User: Which surface of the target does this antibody Fv cover? The target is an archaeal HIT family protein.

Target: MNEKECIFCKIAAKEIPANVVYEDSKVMAFLDIQPANKGHVLVIPKTHYTTLSEIPDTLLAEIAKVIKKVSKAVLKVTKNRAFNIVQSNGKTAGQIVMHAHFHIIPRFEDDGLSLGRLNRLPYKYEQGEDKKLMKEIRKAMME

Starting design: VH: QVQLVQSGAEVKKPGASVKVSCKAFGYTLTNYVIHWVRQAPGQGLEWVGWINPKLGITNYAQKFQGRVTMTRDTSISTAYMELSRLRSDDTAVYYCARNGPEVAGLGIWGQGTMVTVSS VL: DIQMTQSPSSVSASVGDRVTIACRASESIFSNVNWYQQRPGKAPQLLIYAASSLHSGVPSRFSGSGSGTDFTLTINSLQPEDFATYYCQQDVSLSWTFGGGTKLEIK

A model of the two together, with the target as the first chain:
Amino acid sequence: MNEKECIFCKIAAKEIPANVVYEDSKVMAFLDIQPANKGHVLVIPKTHYTTLSEIPDTLLAEIAKVIKKVSKAVLKVTKNRAFNIVQSNGKTAGQIVMHAHFHIIPRFEDDGLSLGRLNRLPYKYEQGEDKKLMKEIRKAMME
Amino acid sequence: QVQLVQSGAEVKKPGASVKVSCKAFGYTLTNYVIHWVRQAPGQGLEWVGWINPKLGITNYAQKFQGRVTMTRDTSISTAYMELSRLRSDDTAVYYCARNGPEVAGLGIWGQGTMVTVSS
Amino acid sequence: DIQMTQSPSSVSASVGDRVTIACRASESIFSNVNWYQQRPGKAPQLLIYAASSLHSGVPSRFSGSGSGTDFTLTINSLQPEDFATYYCQQDVSLSWTFGGGTKLEIK
Repeated sequence: MNEKECIFCKIAAKEIPANVVYEDSKVMAFLDIQPANKGHVLVIPKTHYTTLSEIPDTLLAEIAKVIKKVSKAVLKVTKNRAFNIVQSNGKTAGQIVMHAHFHIIPRFEDDGLSLGRLNRLPYKYEQGEDKKLMKEIRKAMME
Repeated sequence: QVQLVQSGAEVKKPGASVKVSCKAFGYTLTNYVIHWVRQAPGQGLEWVGWINPKLGITNYAQKFQGRVTMTRDTSISTAYMELSRLRSDDTAVYYCARNGPEVAGLGIWGQGTMVTVSS
Repeated sequence: DIQMTQSPSSVSASVGDRVTIACRASESIFSNVNWYQQRPGKAPQLLIYAASSLHSGVPSRFSGSGSGTDFTLTINSLQPEDFATYYCQQDVSLSWTFGGGTKLEIK
């Protein structure tokens, strides 16, 4: 990803204006300019990382704290209790801007949104496939 | 090197319109948002609005909403600000400006265009 | 809109003095304040961005501080070229706002 052409890098550098709701030296949160619902916020690292796995652990922990703080403030203002956190990694998962970003989307009764609802049959493991997969994942966790 | 060069001074009557140009040199116009800032004689700086030249998206200060139009022509690397229904209190120097690379504030300014509105 | 209130509106000082200019935002802007110097008849020039970061080529006698709503620009050991008008400006939102300015005059 070319950082010079990244829209979120430009927002972090103030080259593109935004309505900022939180900012520190490493993390910024601002209103989405095409919000899914009232109070839709984006939270980003100010440094360019494409996906979640590229974010250093310490920074990812700080981002998580900011998401919690901002979502609490947003819900107080929007006077609701329900919200989604959405973060997509890779084009196949629907990532369009290749700078890691976390959506905070307040949810309202009858808001017409369908986020994460699966309308297809669950994946069906063959006999023993899930146990084998579990062991393979556990092995990969140790590497 | 990187420069913003503005059109020359204008004298207008009340009720007319003025269109100020801002030509970009030494960089690609569409890489940076262009801000417009004015300053009446003896007064402070007043933000008018911005244009994103890549997308043509604009945002104007409430005071100017409905009277200002910001446009661009990327083929000649030029941004424009048009102010209509001029009145005497629109007399000011009008600046275009942009951010420096990775710098938050407005680090690059045009030379200013004096617009005088008088009967 | 976020209002930016500068104080004082003018200051008289001597070469070598230390001067502090205040800027207050009507609501929290985190560290989203920039400072500009404007000499008579010239376009403004950026001094400080993000509350405390010195712009390239700005002498180290200039410094900025603050966060939230209260910000200061400090000029240590004034030089003759520092007599100008100074503006703060917020960039926390889509709509930007300048302070009213502080004119620094030679005593």

Reply: It covers a continuous stretch near the target's N-terminus, running from helix residues K10 and A13, through a loop spanning K14 to V20, into a strand at V21 to E23. Binder residues are marked HC for the heavy chain or LC for the light chain, and numbering is sequential along each chain. All structures and outcomes are computed, with each effect judged from a predicted interface and nothing measured in a lab.

User: With the starting design as the reference, what does HC Y32->H do?

Reply: HC Y32, in CDR-H1, rests against target E15. Computed binding goes down with histidine, so the reference stays. The candidate has no reliable pose, which leaves the cause uncertain, though the smaller ring may cover E15 less well.

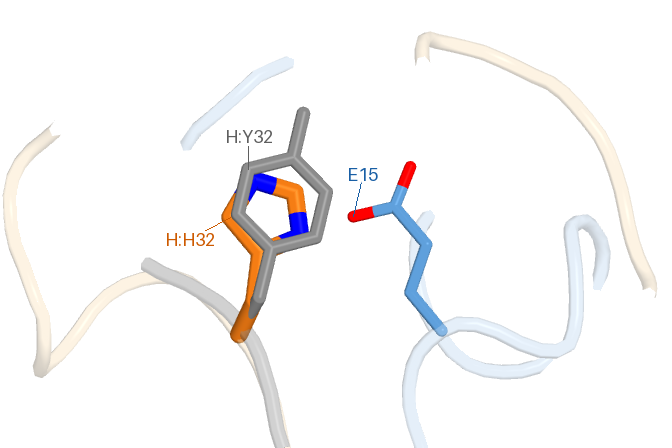
HC Y32->H is shown with the old side chain in gray, the new one in orange and target E15 in blue. These views use one predicted model apiece and draw its polar contacts as dashes; the description keeps to bonds found in a majority of the models.

User: What about LC N32->S?

Reply: This CDR-L1 asparagine hydrogen bonds to target K14 and E23. The modelled interface improves, and the candidate becomes the reference. Serine keeps both bonds, while LC D91 gains a salt bridge to K14. The shorter side chain probably leaves room for the lysine to approach that aspartate.

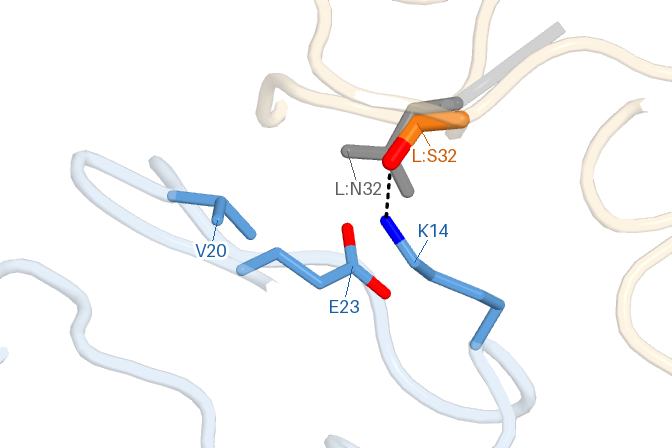
LC N32->S appears beside target K14, V20 and E23.

User: How does HC N31->T fare?

Reply: HC N31, in CDR-H1, uses its backbone to hydrogen bond with target K10. Computed binding goes up, and the edit is carried forward. The K10 bond remains, and a backbone-to-backbone hydrogen bond appears between LC L94 and target A18. Threonine's branched side chain may steady the loop, but the link to that distant bond is unclear.

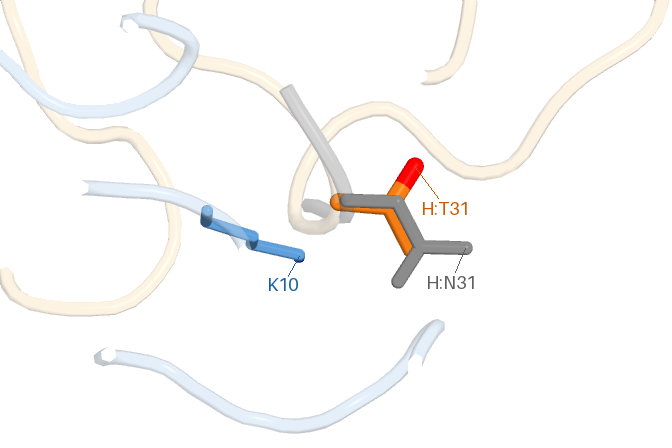
HC N31->T is drawn with target K10.

User: And HC A104->S?

Reply: The alanine sits in CDR-H3, against target K14. With serine the modelled interface deteriorates, so alanine stays. The contact with K14 persists, suggesting that a hydroxyl suits the lysine's hydrocarbon stem less well than a plain methyl group does.

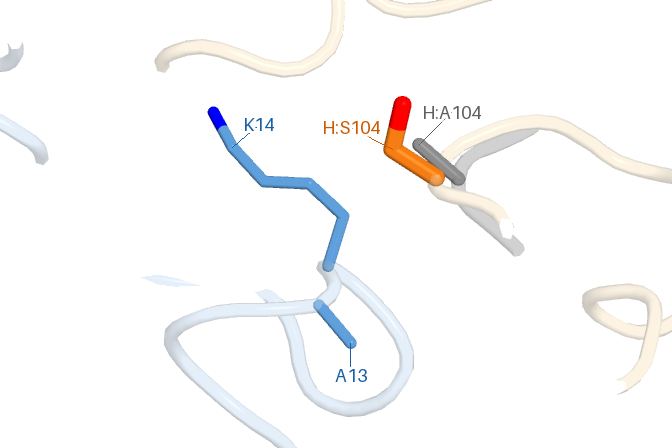
HC A104->S is shown near target A13 and K14.

User: What happens with HC E102->G?

Reply: HC E102, also in CDR-H3, makes a hydrogen bond from its backbone to target E15. Computed binding goes up, making this candidate the reference. Glycine preserves that bond, although the one between LC L94 and target A18 disappears. A plausible benefit is the removal of a negative charge near the acidic E15.

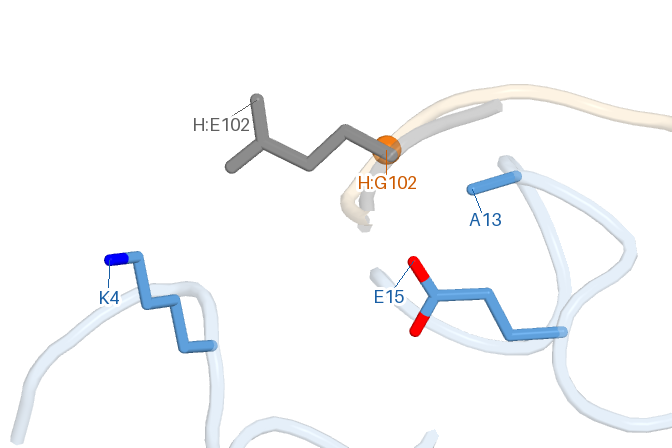
HC E102->G appears with target K4, A13 and E15.

User: What does HC P101->E change?

Reply: This CDR-H3 proline only grazes target E15. Computed binding holds about level, and the reference keeps proline. The glutamate lies against target K4 and forms a salt bridge with it. That pairing may only repay the cost of shedding water or losing proline's rigidity.

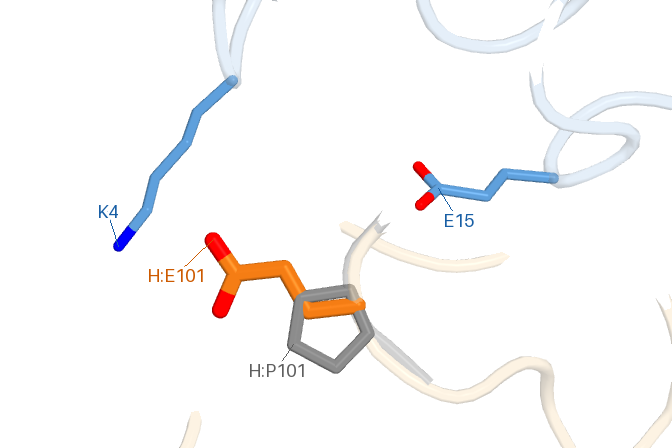
HC P101->E is drawn alongside target K4 and E15.

User: How about HC Y32->N?

Reply: The reference still has the tyrosine lying against target E15. The modelled interface deteriorates sharply, and the edit is dropped. Asparagine scarcely reaches E15. Taken with the histidine candidate, this suggests that the position needs tyrosine's broad ring, which neither smaller polar residue replaces.

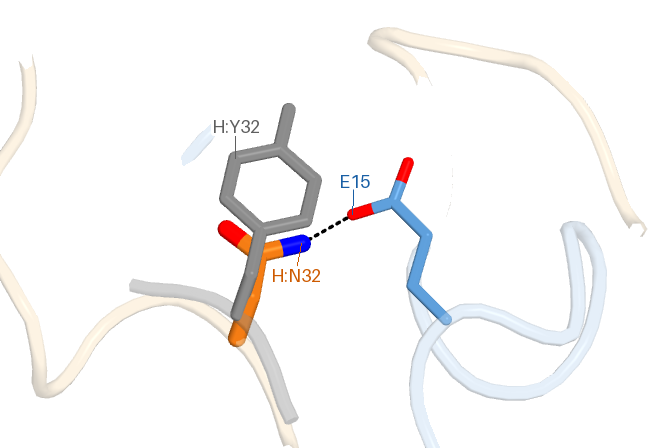
HC Y32->N is shown next to target E15.

User: What comes of HC V33->Y?

Reply: HC V33, in CDR-H1, nestles against the nonpolar target residues I16 and P17. Computed binding goes down, so valine is retained. Tyrosine touches the same pair, but LC W96 loses its contact with P17. The larger ring probably disturbs how the two chains fit around that proline.

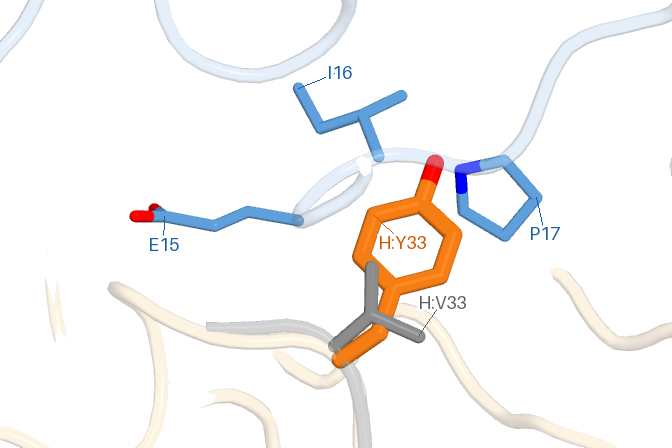
HC V33->Y appears with target E15, I16 and P17.

User: And HC V103->Y?

Reply: This CDR-H3 valine makes only faint contact with target A13 and E15. Computed binding goes far down, leaving the reference unchanged. The candidate cannot be placed with confidence, so contacts offer no explanation. The loop may simply lack room for an aromatic ring here.

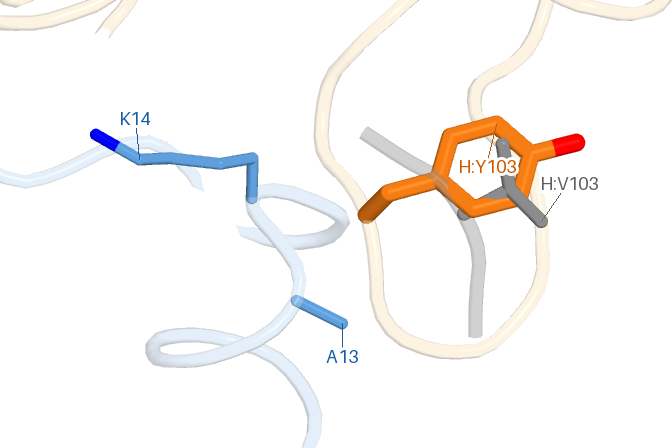
HC V103->Y is laid onto the reference pose, near target A13 and K14.

User: What is the effect of LC F30->K?

Reply: LC F30, in CDR-L1, lies across target V20, V21, Y22 and E23. The modelled interface deteriorates severely, and phenylalanine stays. No dependable pose emerges for the candidate. Although lysine could in principle pair with E23, its slender, charged side chain is probably a poor substitute for a flat hydrophobic face along the strand.

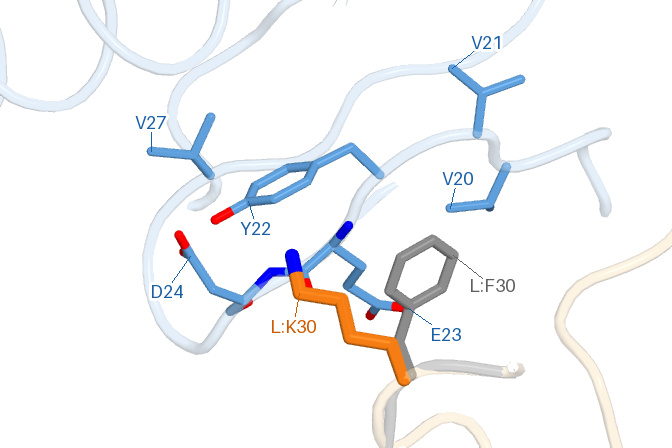
LC F30->K is overlaid on the reference pose, with target V20 through D24 and V27.

User: What about LC S32->N?

Reply: The serine hydrogen bonds to target K14 and E23, and this edit restores the starting residue. Computed binding goes down, so serine remains. Asparagine makes both bonds, but the salt bridge from LC D91 to K14 is lost. This mirrors the earlier swap and supports the idea that serine helps by accommodating a neighbour's interaction.

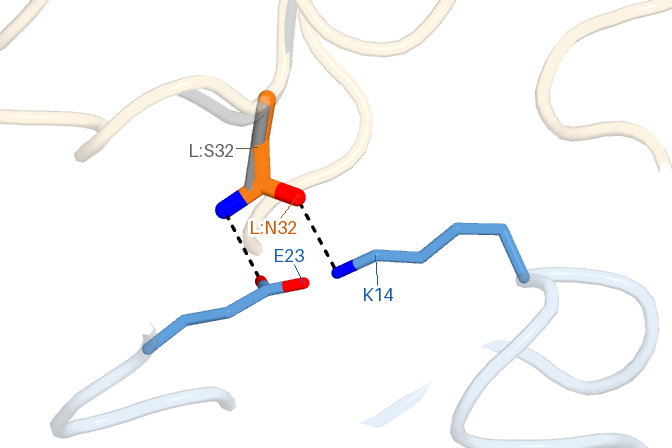
LC S32->N is drawn with target K14 and E23.

User: How does LC D91->E turn out?

Reply: LC D91, in CDR-L3, holds target K14 through close packing, a salt bridge and a hydrogen bond from its own backbone. Glutamate sends computed binding steeply down and is not kept. Its pose is too uncertain to read. Since the charge is unchanged, the extra methylene probably spoils a close fit around the lysine.

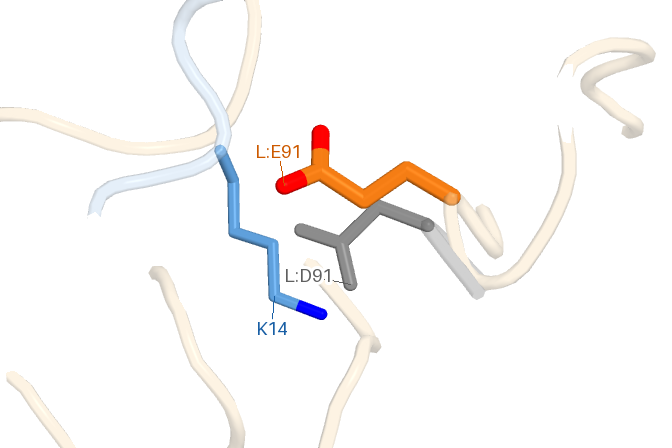
LC D91->E is shown beside target K14.

User: What does HC A104->E do?

Reply: HC A104 is the small residue pressed against target K14. The modelled interface deteriorates greatly, and the reference stands. There is no trustworthy pose to inspect. Given the serine result too, this spot seems to need something small and nonpolar, even with a positive charge next to it.

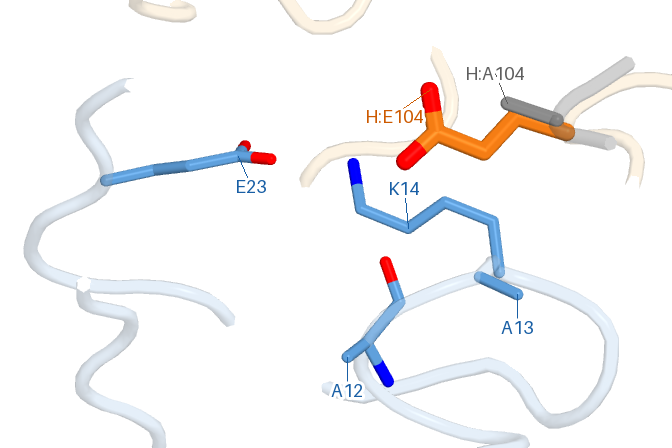
HC A104->E appears among target A12, A13, K14 and E23.

User: And HC G102->Y?

Reply: The glycine contributes a backbone hydrogen bond to target E15. Computed binding goes down by a wide margin, so glycine stays. Tyrosine retains that bond, leans on target E3 and K4, and hydrogen bonds to the K4 backbone. These added contacts do not explain the loss, though fitting the bulky ring might strain CDR-H3.

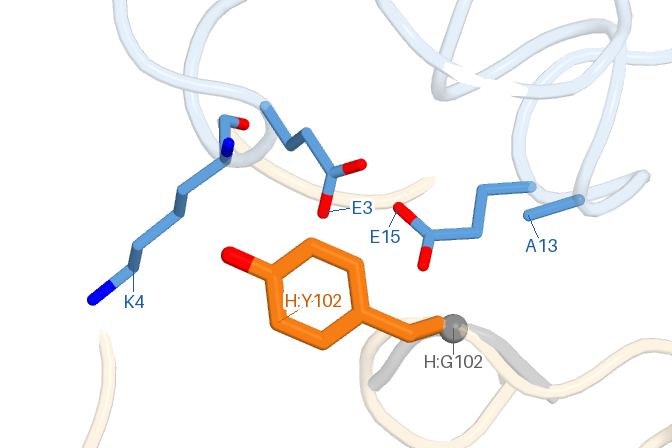
HC G102->Y is drawn with target E3, K4, A13 and E15.

User: What happens with LC W96->F?

Reply: This CDR-L3 tryptophan sits against target P17. The modelled interface deteriorates, and the edit is set aside. Phenylalanine still touches P17, but its smaller ring likely offers the proline less surface than the indole does.

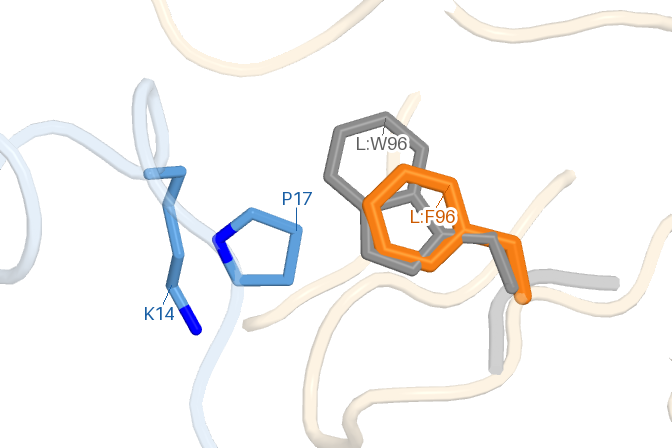
LC W96->F is shown with target K14 and P17.

User: How does HC G102->K compare?

Reply: Again the edit replaces the glycine whose backbone bonds to target E15. The modelled interface is essentially unchanged, so the reference stays. Lysine keeps the bond and adds a salt bridge to target E3. With glycine and lysine both ahead of glutamate and tyrosine, the position appears to tolerate a flexible chain but disfavor negative charge or rigid bulk.

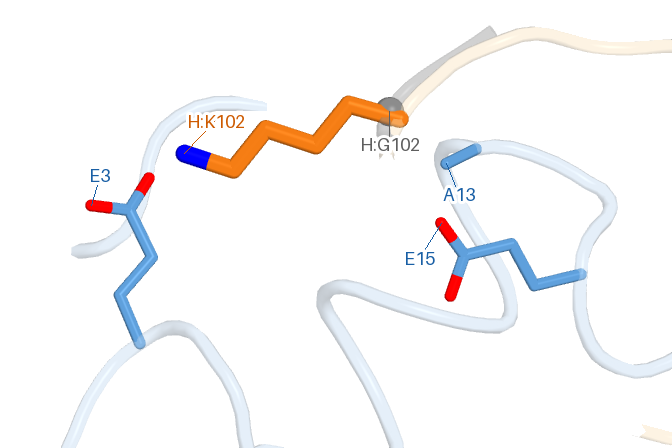
HC G102->K appears near target E3, A13 and E15.

User: Which design is best overall?

Reply: It carries HC N31->T + HC E102->G + LC N32->S. Its computed binding is far above that of the starting design, and its interface is predicted with moderate confidence.

Final design: VH: QVQLVQSGAEVKKPGASVKVSCKAFGYTLTTYVIHWVRQAPGQGLEWVGWINPKLGITNYAQKFQGRVTMTRDTSISTAYMELSRLRSDDTAVYYCARNGPGVAGLGIWGQGTMVTVSS VL: DIQMTQSPSSVSASVGDRVTIACRASESIFSSVNWYQQRPGKAPQLLIYAASSLHSGVPSRFSGSGSGTDFTLTINSLQPEDFATYYCQQDVSLSWTFGGGTKLEIK

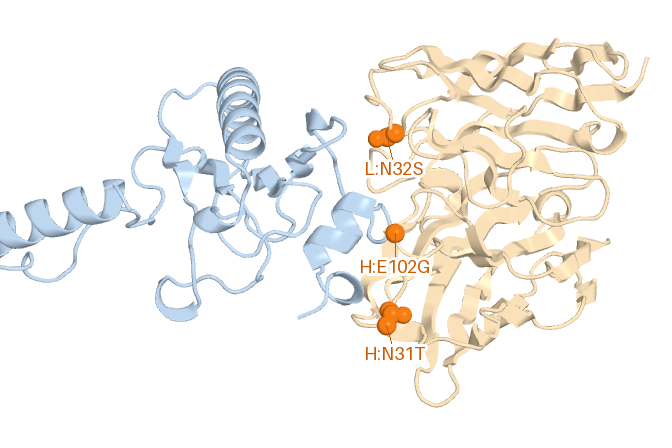
The whole final complex shows the target in pale blue and the binder in pale orange, with side chains that differ from the start as orange spheres.

User: What does this target want from a binder?

Reply: The predictions favor a snug site around target K14, with aspartate at LC 91 for the salt bridge, serine at LC 32 bonding to both K14 and E23, and a small nonpolar alanine at HC 104. They also favor broad aromatic faces: HC Y32 on target E15, LC F30 along V20 to E23, and LC W96 on P17, with a compact HC V33 against I16 and P17.

Threonine is preferred to asparagine at HC 31, and glycine or lysine suits HC 102; both positions hydrogen bond through their backbones. HC W50, HC N99, LC V92 and LC L94 also contact the target loop, though no candidate tests them.

The predictions argue against shrinking the aromatics that were tested, putting tyrosine at HC 33, 102 or 103, lengthening LC D91, or making HC 104 polar. New salt bridges to target E3 or K4 bring no clear computed gain, so the fit around the central loop appears to matter more than extra contacts at its edge.